Designing a minibinder against heat shock factor 2-binding protein

This site posed a problem of mixed chemistry. Its helices and loops set acidic and basic side chains right beside leucines and an isoleucine, so a binder had to cover greasy surface while leaving the neighboring charges with partners or access to water. The target was heat shock factor 2-binding protein from Boreoeutheria, possibly a single domain of it. All structures and binding outcomes here were computed, and none was measured in the lab.

Target sequence: MESFVKSLDGDVKELDSDENQFVFALAGIVTNVAAIASGREFLVNSSRVLLDTILQLLGDLKPGQCTKLKVLMLMSLYNVSINLKGLKYISESPGFIPLLWWLLSDPDTEVCLHVLRLVQSVVLEPEVFSRLASEVRSSLPLQRMLAMAKSRNPHLRAVAQALLEDLRTLARDA

Starting binder, 66 residues: MRIVVRLRRALSGKVSAVIRLENGDRVFAKVPDDPDLSLEELAAAALREAAREHGIPADDDFEYEL

Modelled complex:
Amino acid sequence: MESFVKSLDGDVKELDSDENQFVFALAGIVTNVAAIASGREFLVNSSRVLLDTILQLLGDLKPGQCTKLKVLMLMSLYNVSINLKGLKYISESPGFIPLLWWLLSDPDTEVCLHVLRLVQSVVLEPEVFSRLASEVRSSLPLQRMLAMAKSRNPHLRAVAQALLEDLRTLARDA
Amino acid sequence: MRIVVRLRRALSGKVSAVIRLENGDRVFAKVPDDPDLSLEELAAAALREAAREHGIPADDDFEYEL
Repeated sequence: MESFVKSLDGDVKELDSDENQFVFALAGIVTNVAAIASGREFLVNSSRVLLDTILQLLGDLKPGQCTKLKVLMLMSLYNVSINLKGLKYISESPGFIPLLWWLLSDPDTEVCLHVLRLVQSVVLEPEVFSRLASEVRSSLPLQRMLAMAKSRNPHLRAVAQALLEDLRTLARDA
Repeated sequence: MRIVVRLRRALSGKVSAVIRLENGDRVFAKVPDDPDLSLEELAAAALREAAREHGIPADDDFEYEL
């Protein structure tokens, strides 16, 4: 099934299911390859077009649309970010921080959870975060972060609480 | 394998660690901020926690930094 409703045009219909299946399969392949250390290194060294495509597609999807695909794509980016070169490449993408905050406007808690895990991967890396700290602090959607830290979803609550603590600790040390 | 452990004391009274592996991967761990332990001992404790949780080698041959 699937009508993975194509959020690019916003309408619900049985969109071209071959395109849906291709995009979902691509995201799944990238996630699985990036789960392996040599795989994520390969993606960063040899397949940056795939990473760029995932970043672009995440920016094109609307809040609440294609939730499972968003989660899969965010998981693939997180897996790539385990490798330091992968993290650097992803975080240097134009509009990366605004993209993360926009994705946090999604009503789905699993989307938000995986956005926050990716944010955490950035924040916990001093080499990357030192460059992004001003943008992160000045644009952080604090009210949404505080709401997620009180979420009924225990995984989302835990990640949001840990991230807020990390940001406070890093502000003290700045 | 060359492992670098970067430590940071958190407001919660824990020590956060980013563990960089020679292959370019990163692993995270947190341990209690035990006042009886040196920074090297805290880094070793963080590495042991990461090894238990993520299955990486708990190698005595590592460097640490703040």

The binder met the target through three strands and a loop. Each trial altered the working design, meaning the best one found up to that point. Changes always refer to binder residues.

Trial 1 changed arginine 6 to tyrosine, arginine 9 to histidine, serine 12 to aspartate and aspartate 25 to alanine. On the target, Arg6 had touched Pro126, Arg9 had a backbone hydrogen bond to Arg172, Ser12 had hydrogen-bonded to Glu165, and Asp25 had paired with Arg40 beside Ile82. Basically, the set pushed predicted binding sharply downward and was dropped. The variant could not be placed reliably. Removing a salt bridge and putting an acid near the target's Glu165 were both plausible costs, though neither was isolated.

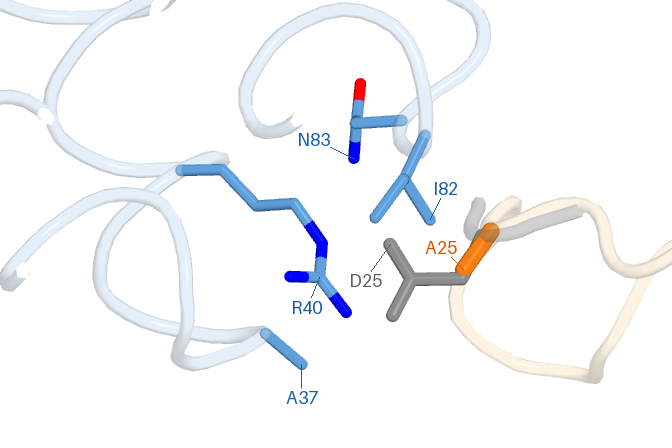
Aspartate 25 to alanine on the earlier pose, near target Arg40 and Ile82, with the old side chain gray, the new one orange and target residues blue. Only one of the repeated predictions is pictured each time, with dashes for its possible hydrogen bonds; the discussion ignores those that don't recur across predictions.

Trial 2 changed leucine 11 to arginine, serine 12 to phenylalanine, phenylalanine 28 to tyrosine and leucine 39 to proline. Leu11 had rested against target Arg168, Thr169 and Arg172, Ser12 had bonded to target Glu165, and Phe28 had covered target Leu124. Leu39, in a helix, had no lasting contact. The set was flagged as probably far looser than the working design. No dependable complex emerged. The new arginine may have been repelled by the target's arginines, or the proline may have disrupted the binder's helix.

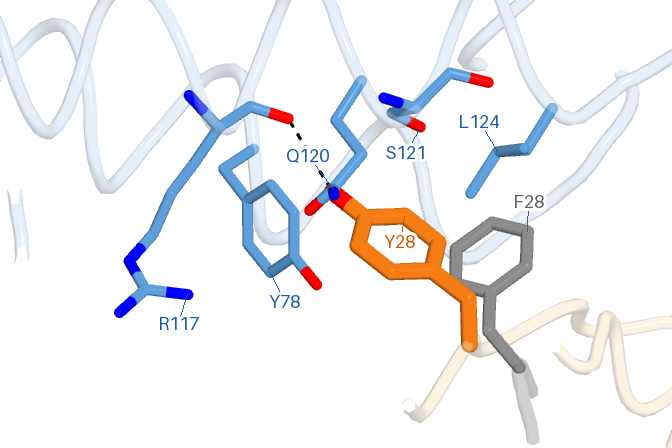
Phenylalanine 28 to tyrosine, with target Tyr78, Arg117, Gln120, Ser121 and Leu124.

Trial 3 changed lysine 14 to glutamate on the second strand, where the lysine had no consistent partner on the target. The modeled complex suggested that this loosened binding, and Lys14 stayed. The variant's placement was uncertain, and the contacts did not explain the loss.

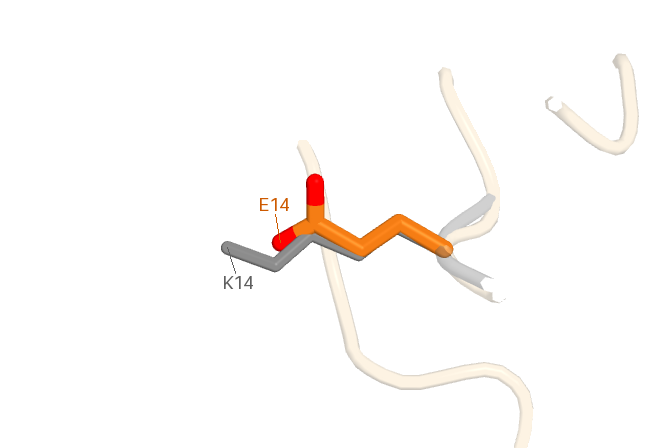
Lysine 14 to glutamate on the earlier pose, with no target residue close enough to draw.

Trial 4 changed arginine 9 to tyrosine. This first-strand residue had a backbone hydrogen bond to target Arg172. As far as predicted binding went, the change was strongly detrimental and left no trustworthy pose. Tyrosine has the same backbone groups, so the contact alone did not account for this.

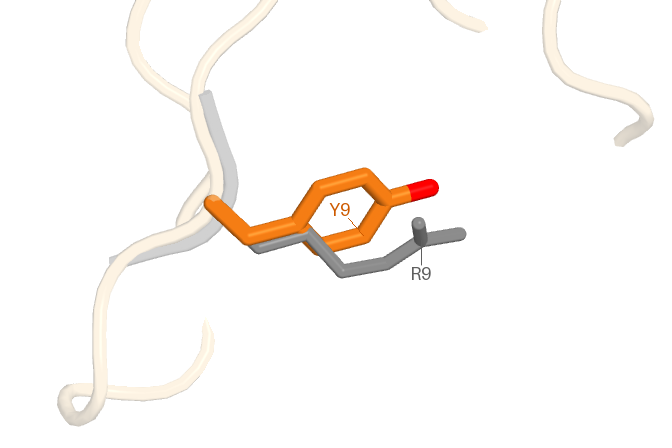
Arginine 9 to tyrosine, with no target residue within drawing range.

Trial 5 changed leucine 11 to alanine, serine 12 to proline, arginine 20 to lysine and glycine 24 to serine. The loop residues Leu11 and Ser12 had held the target helix from Glu165 to Arg172. Arg20 had formed salt bridges with target Glu125 and Glu127, and Gly24 had bonded backbone to backbone with target Leu84. Basically, the combination moved predicted binding downward and was set aside. Its position on the target was unresolved. Alanine offers less surface than leucine, and proline lacks serine's hydroxyl and backbone NH, so the loop may have lost its grip, but the other changes could also have contributed.

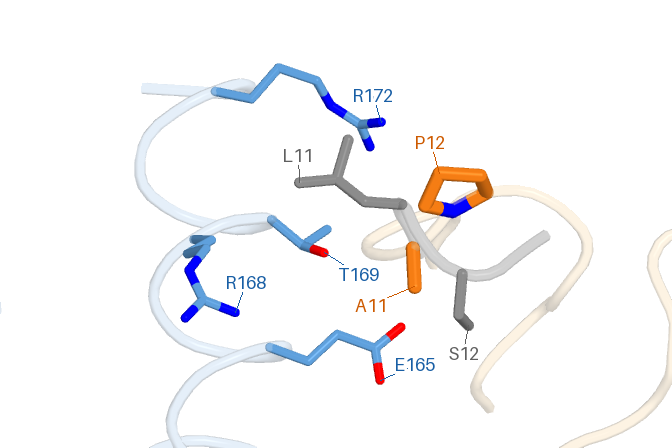
Leucine 11 to alanine and serine 12 to proline on the earlier pose, beside target Glu165, Arg168, Thr169 and Arg172.

Trial 6 changed arginine 9 to leucine, alanine 10 to glutamate, serine 12 to leucine and arginine 26 to lysine. Arg9 and Ser12 had bonded to target Arg172 and Glu165 respectively, and Ala10 had only grazed that helix. Arg26, on the third strand, had hydrogen-bonded to target Ser81, Ile82 and Ser121, leaned on Leu84 and formed a salt bridge with Glu125. The set was flagged as probably much looser, with no credible pose. Lysine keeps the charge but lacks arginine's broad, flat array of hydrogen-bond donors, which was one possible cause among several.

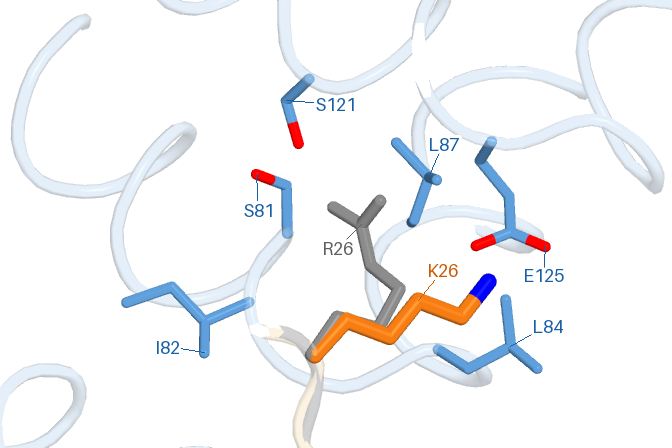
Arginine 26 to lysine on the earlier pose, among target Ser81, Ile82, Leu84, Ser121 and Glu125.

Trial 7 changed serine 16 to aspartate, arginine 20 to methionine, aspartate 25 to serine and arginine 26 to proline. Ser16 had brushed target Asp166, while the others had supplied salt bridges to target Arg40, Glu125 and Glu127. Modeling suggested that the set greatly loosened binding, and it gave no settled complex. Losing those charge pairs together was a likely reason, and proline may also have distorted the strand.

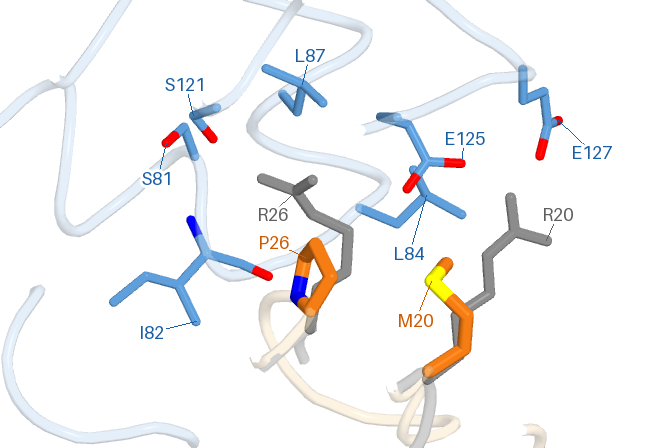
Arginine 26 to proline and arginine 20 to methionine on the earlier pose, near target Ile82, Ser121, Glu125 and Glu127.

Trial 8 changed only arginine 26 to tyrosine, replacing the side chain that linked target Ser81, Ser121 and Glu125. For predicted binding, this was severely detrimental. The binder could no longer be positioned with confidence, presumably because a neutral ring with one hydroxyl could neither pair with the acid nor serve the surrounding oxygens.

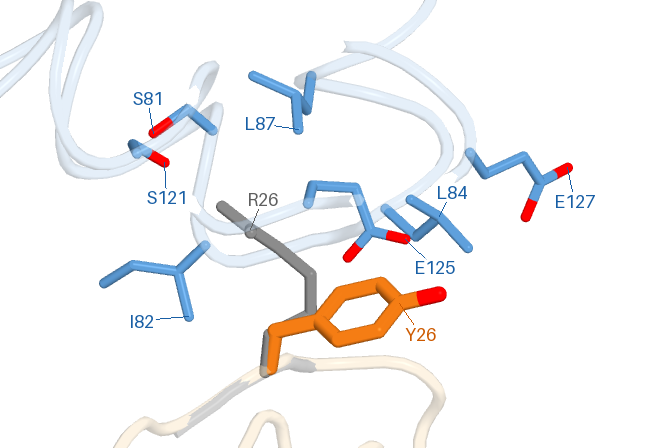
Arginine 26 to tyrosine on the earlier pose, with target Ser81, Leu84, Ser121 and Glu125.

Trial 9 changed arginine 26 to glutamate, at the same junction of target serines and Glu125. Basically, this drove predicted binding far downward, with no reliable placement. A carboxylate accepts hydrogen bonds where arginine donated them, and it would probably have repelled the target's Glu125.

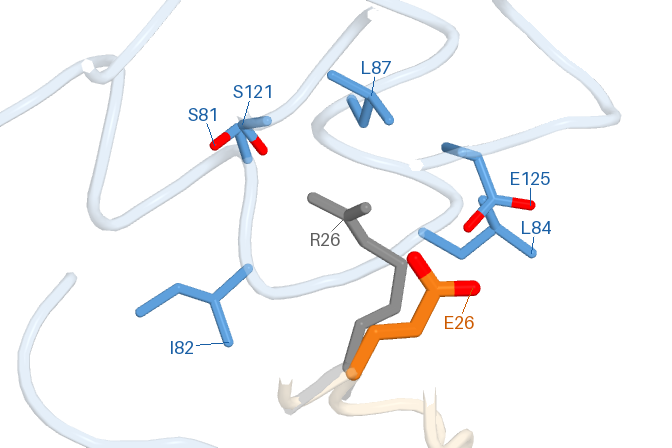
Arginine 26 to glutamate on the earlier pose, with target Ser81, Ser121 and Glu125.

Trial 10 changed arginine 26 to tryptophan. Besides its polar bonds, the arginine had lain against target Leu84. The change was flagged as probably far looser, and the pose was again undetermined. Hydrophobic bulk apparently could not stand in for a positive charge with several donors. The starting sequence remained the working design.

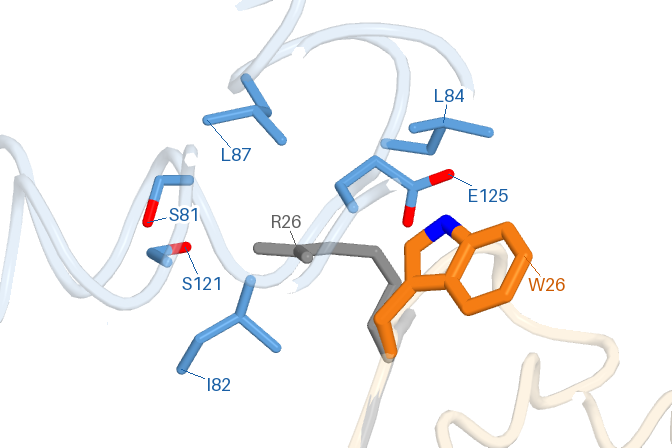
Arginine 26 to tryptophan on the earlier pose, with target Ile82, Leu84, Ser121 and Glu125.

Trial 11 changed lysine 30 to arginine. This third-strand lysine had made only glancing contact with target Ala162, Glu165 and Asp166. The modeled complex suggested essentially no change in binding, so lysine was retained. Arg30 settled against target Ala162, but binder Leu11 lost its packing with target Thr169 and Arg172, and binder Gly24 lost its bond to target Leu84. The gain and losses may have canceled.

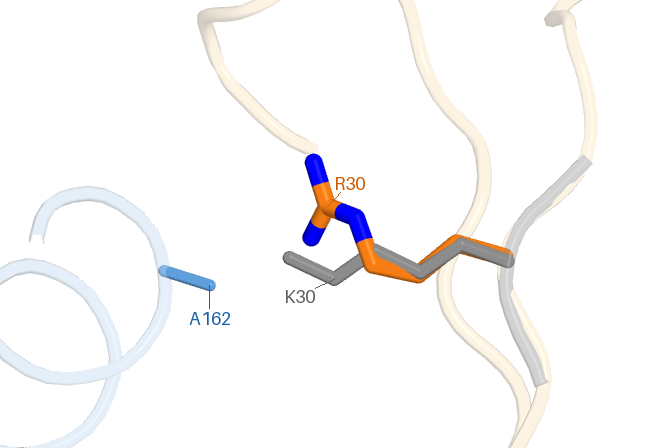
Lysine 30 to arginine beside target Ala162, with the old binder laid onto the new pose.

Trial 12 changed alanine 10 to leucine. The alanine, on the first strand, had scarcely reached target Glu165, Thr169 and Arg172. As far as predicted binding went, the change was beneficial, and it entered the working design. Leu10 nestled against target Glu165 and Thr169, and binder Asn23 gained a backbone hydrogen bond to target Asn83. The longer side chain probably filled a gap: even polar residues offer carbon surface, such as glutamate's methylenes and threonine's methyl.

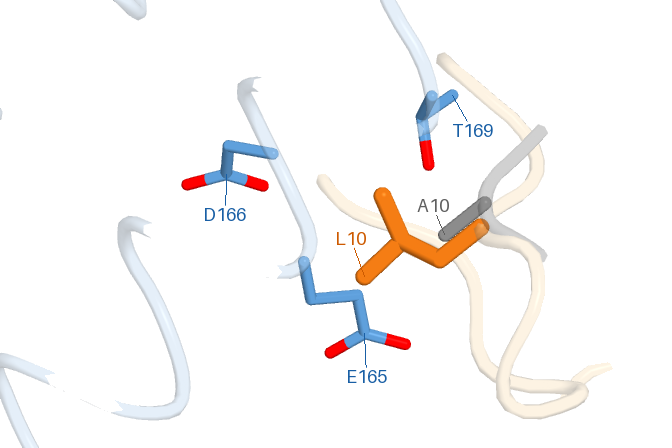
Alanine 10 to leucine, with target Glu165, Asp166 and Thr169.

Trial 13 changed leucine 11 to phenylalanine, arginine 20 to lysine, aspartate 25 to asparagine and arginine 26 to threonine. Leu11 had sat on the target helix around Thr169, Asp25 had paired with target Arg40, and both arginines had engaged target Leu84 and Glu125. Basically, the set sent predicted binding steeply downward and was discarded. No convincing pose remained. Given the earlier single changes, losing Arg26 might have been enough, although neutralizing Asp25 could also have mattered.

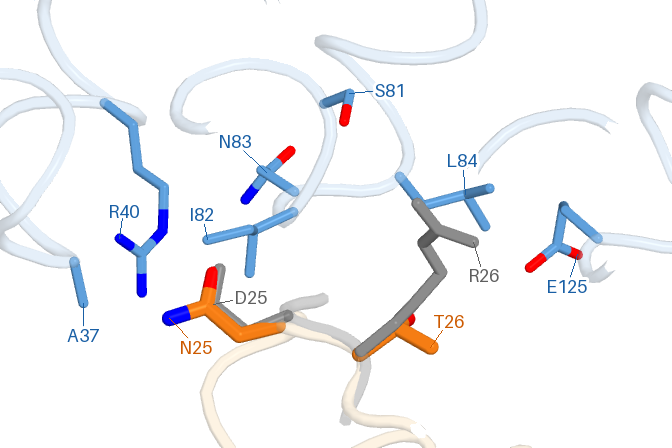
Arginine 26 to threonine and aspartate 25 to asparagine on the earlier pose, near target Arg40, Ser81, Ile82 and Glu125.

Trial 14 changed arginine 20 to tyrosine on the second strand. In the working design, that arginine had touched target Leu84 and formed a salt bridge with Glu125. The change was flagged as probably tighter and was carried forward. Tyr20 both lay against target Glu125 and hydrogen-bonded to it, while the bond from binder Asn23 to target Asn83 disappeared. With binder Arg26 already balancing that glutamate's charge, a rigid ring with a hydroxyl may have been more useful than a second cation.

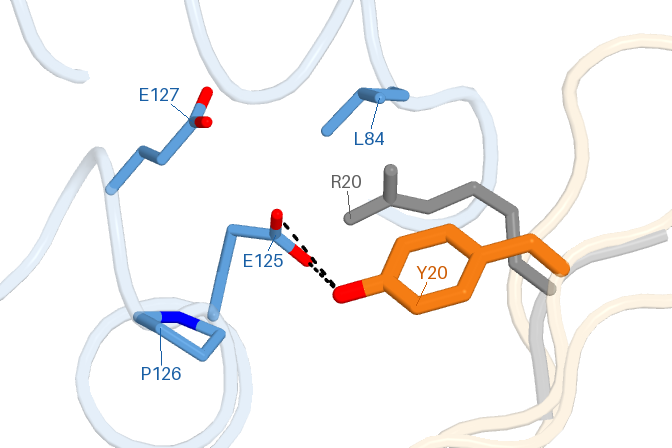
Arginine 20 to tyrosine, with target Leu84, Glu125, Pro126 and Glu127.

Trial 15 changed arginine 2 to lysine, near the binder's N-terminus and without a regular target contact. Modeling suggested that binding stayed about the same, and the change was not adopted. The lysine found no partner either, as might be expected of a like-for-like swap away from the interface.

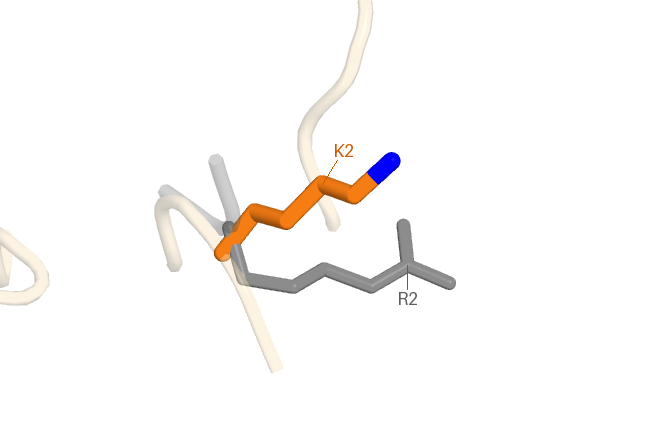
Arginine 2 to lysine, with no target residue near enough to show.

Trial 16 changed aspartate 25 to glutamine. The third-strand aspartate had formed a salt bridge with target Arg40 and touched Ile82. In terms of predicted binding, the change was highly detrimental, and Asp25 stayed. Gln25 touched target Ala37 and Ile82 and hydrogen-bonded to Arg40, while binder Arg8, Leu10 and Leu11 traded some contacts for others. A neutral hydrogen bond was apparently a poor substitute for the charge pair, and the longer side chain may have shifted the binder.

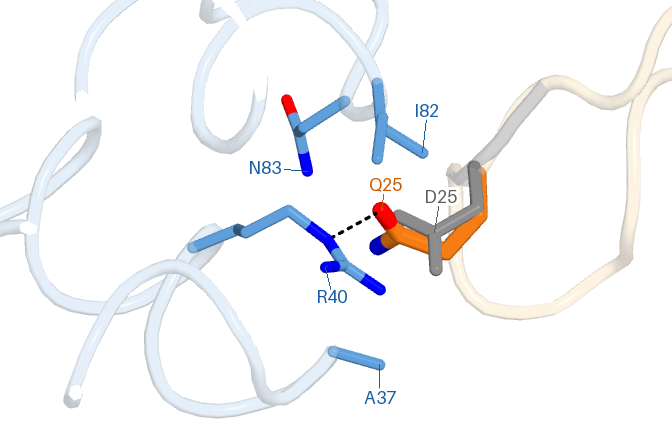
Aspartate 25 to glutamine, with target Ala37, Arg40, Ile82 and Asn83.

Trial 17 changed glutamate 65 to valine on the fourth strand, where the glutamate had no persistent target contact. Basically, this moved predicted binding nowhere, and it was not kept. The valine also stayed clear of the target, which probably explained the indifference.

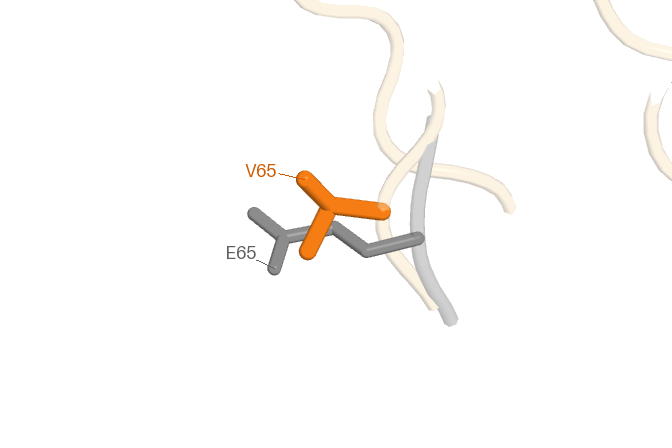
Glutamate 65 to valine, with no target residue close enough to appear.

Trial 18 changed methionine 1 to glycine, valine 5 to isoleucine, valine 18 to leucine and phenylalanine 28 to histidine. Met1 and Val5 had been off the interface. Val18 had touched target Leu124, and Phe28 had covered target Ser121 and Leu124. The set was flagged as probably tighter, and all four changes joined the working design. Leu18 now leaned on target Glu125, His28 kept only the Leu124 contact, and Gly1 and Ile5 did not engage the target. Leucine's reach or histidine's smaller, more polar ring may have suited this partly polar patch, but no change could be credited alone.

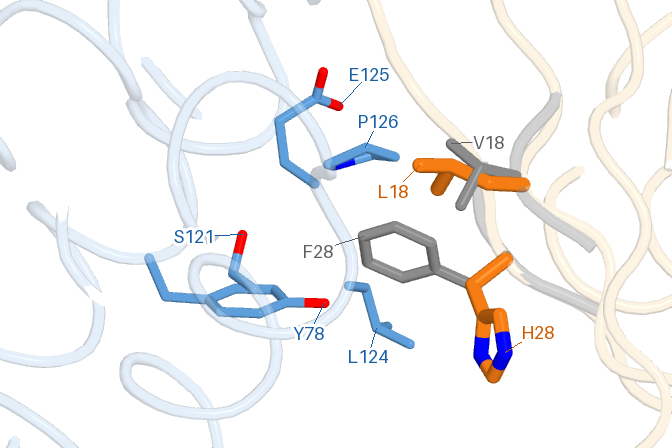
Valine 18 to leucine and phenylalanine 28 to histidine, with target Tyr78, Ser121, Leu124, Glu125 and Pro126.

Trial 19 changed aspartate 60 to glycine, in a loop with no sustained target contact. The modeled complex suggested no real difference in binding, so the aspartate remained. The glycine made no contact either, consistent with a position outside the interface.

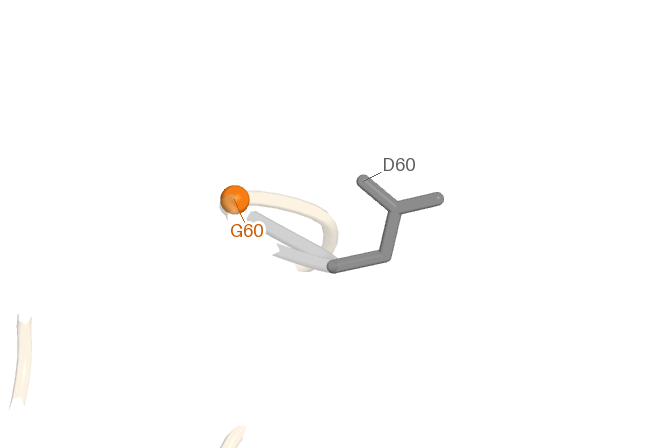
Aspartate 60 to glycine, with no target residue in range to be drawn.

The best design overall came from trial 18 and combined its four changes with Leu10 and Tyr20. It was predicted to bind far better than the start, with a confidently modeled interface.

Final binder: GRIVIRLRRLLSGKVSALIYLENGDRVHAKVPDDPDLSLEELAAAALREAAREHGIPADDDFEYEL

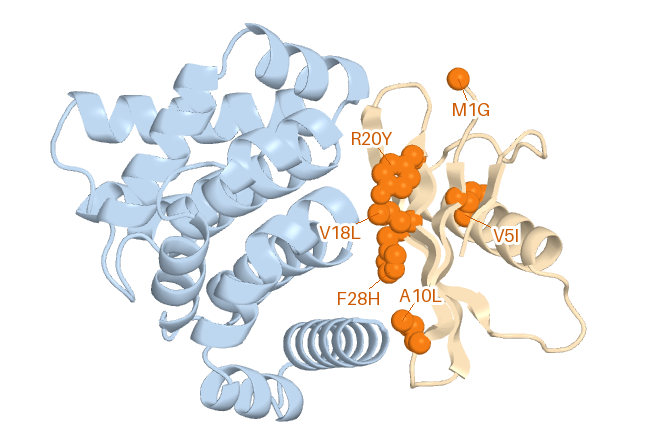
The whole final complex, with the target pale blue, the binder pale orange and the side chains that differ from the start as orange spheres.

The predictions favored an adjacent pair of opposite charges on the binder's third strand: Asp25 for target Arg40, and Arg26 for target Ser81, Ser121 and Glu125. Backbone bonds from binder Gly24 and Arg26 to target Leu84 and Ile82 accompanied them. Around that pair, the predictions favored a hydroxyl-bearing ring at binder position 20, which in the final complex covered target Leu84 and Glu125. Binder Leu18 and His28 lay on target Glu125 and Leu124, though they were supported only as part of a group.

Along the target helix from Glu165 to Leu170, the predictions favored leucine over alanine at binder position 10. Binder Arg8, Leu11 and Ser12 also held that helix, and Lys30 ended up paired with target Glu165. Leu11 and Ser12 were replaced only in combinations, so the case for keeping them was less direct. The changes to avoid, on these predictions, were neutralizing Asp25, replacing Arg26, and putting tyrosine at position 9 or glutamate at position 14, the latter two for reasons the contacts did not reveal.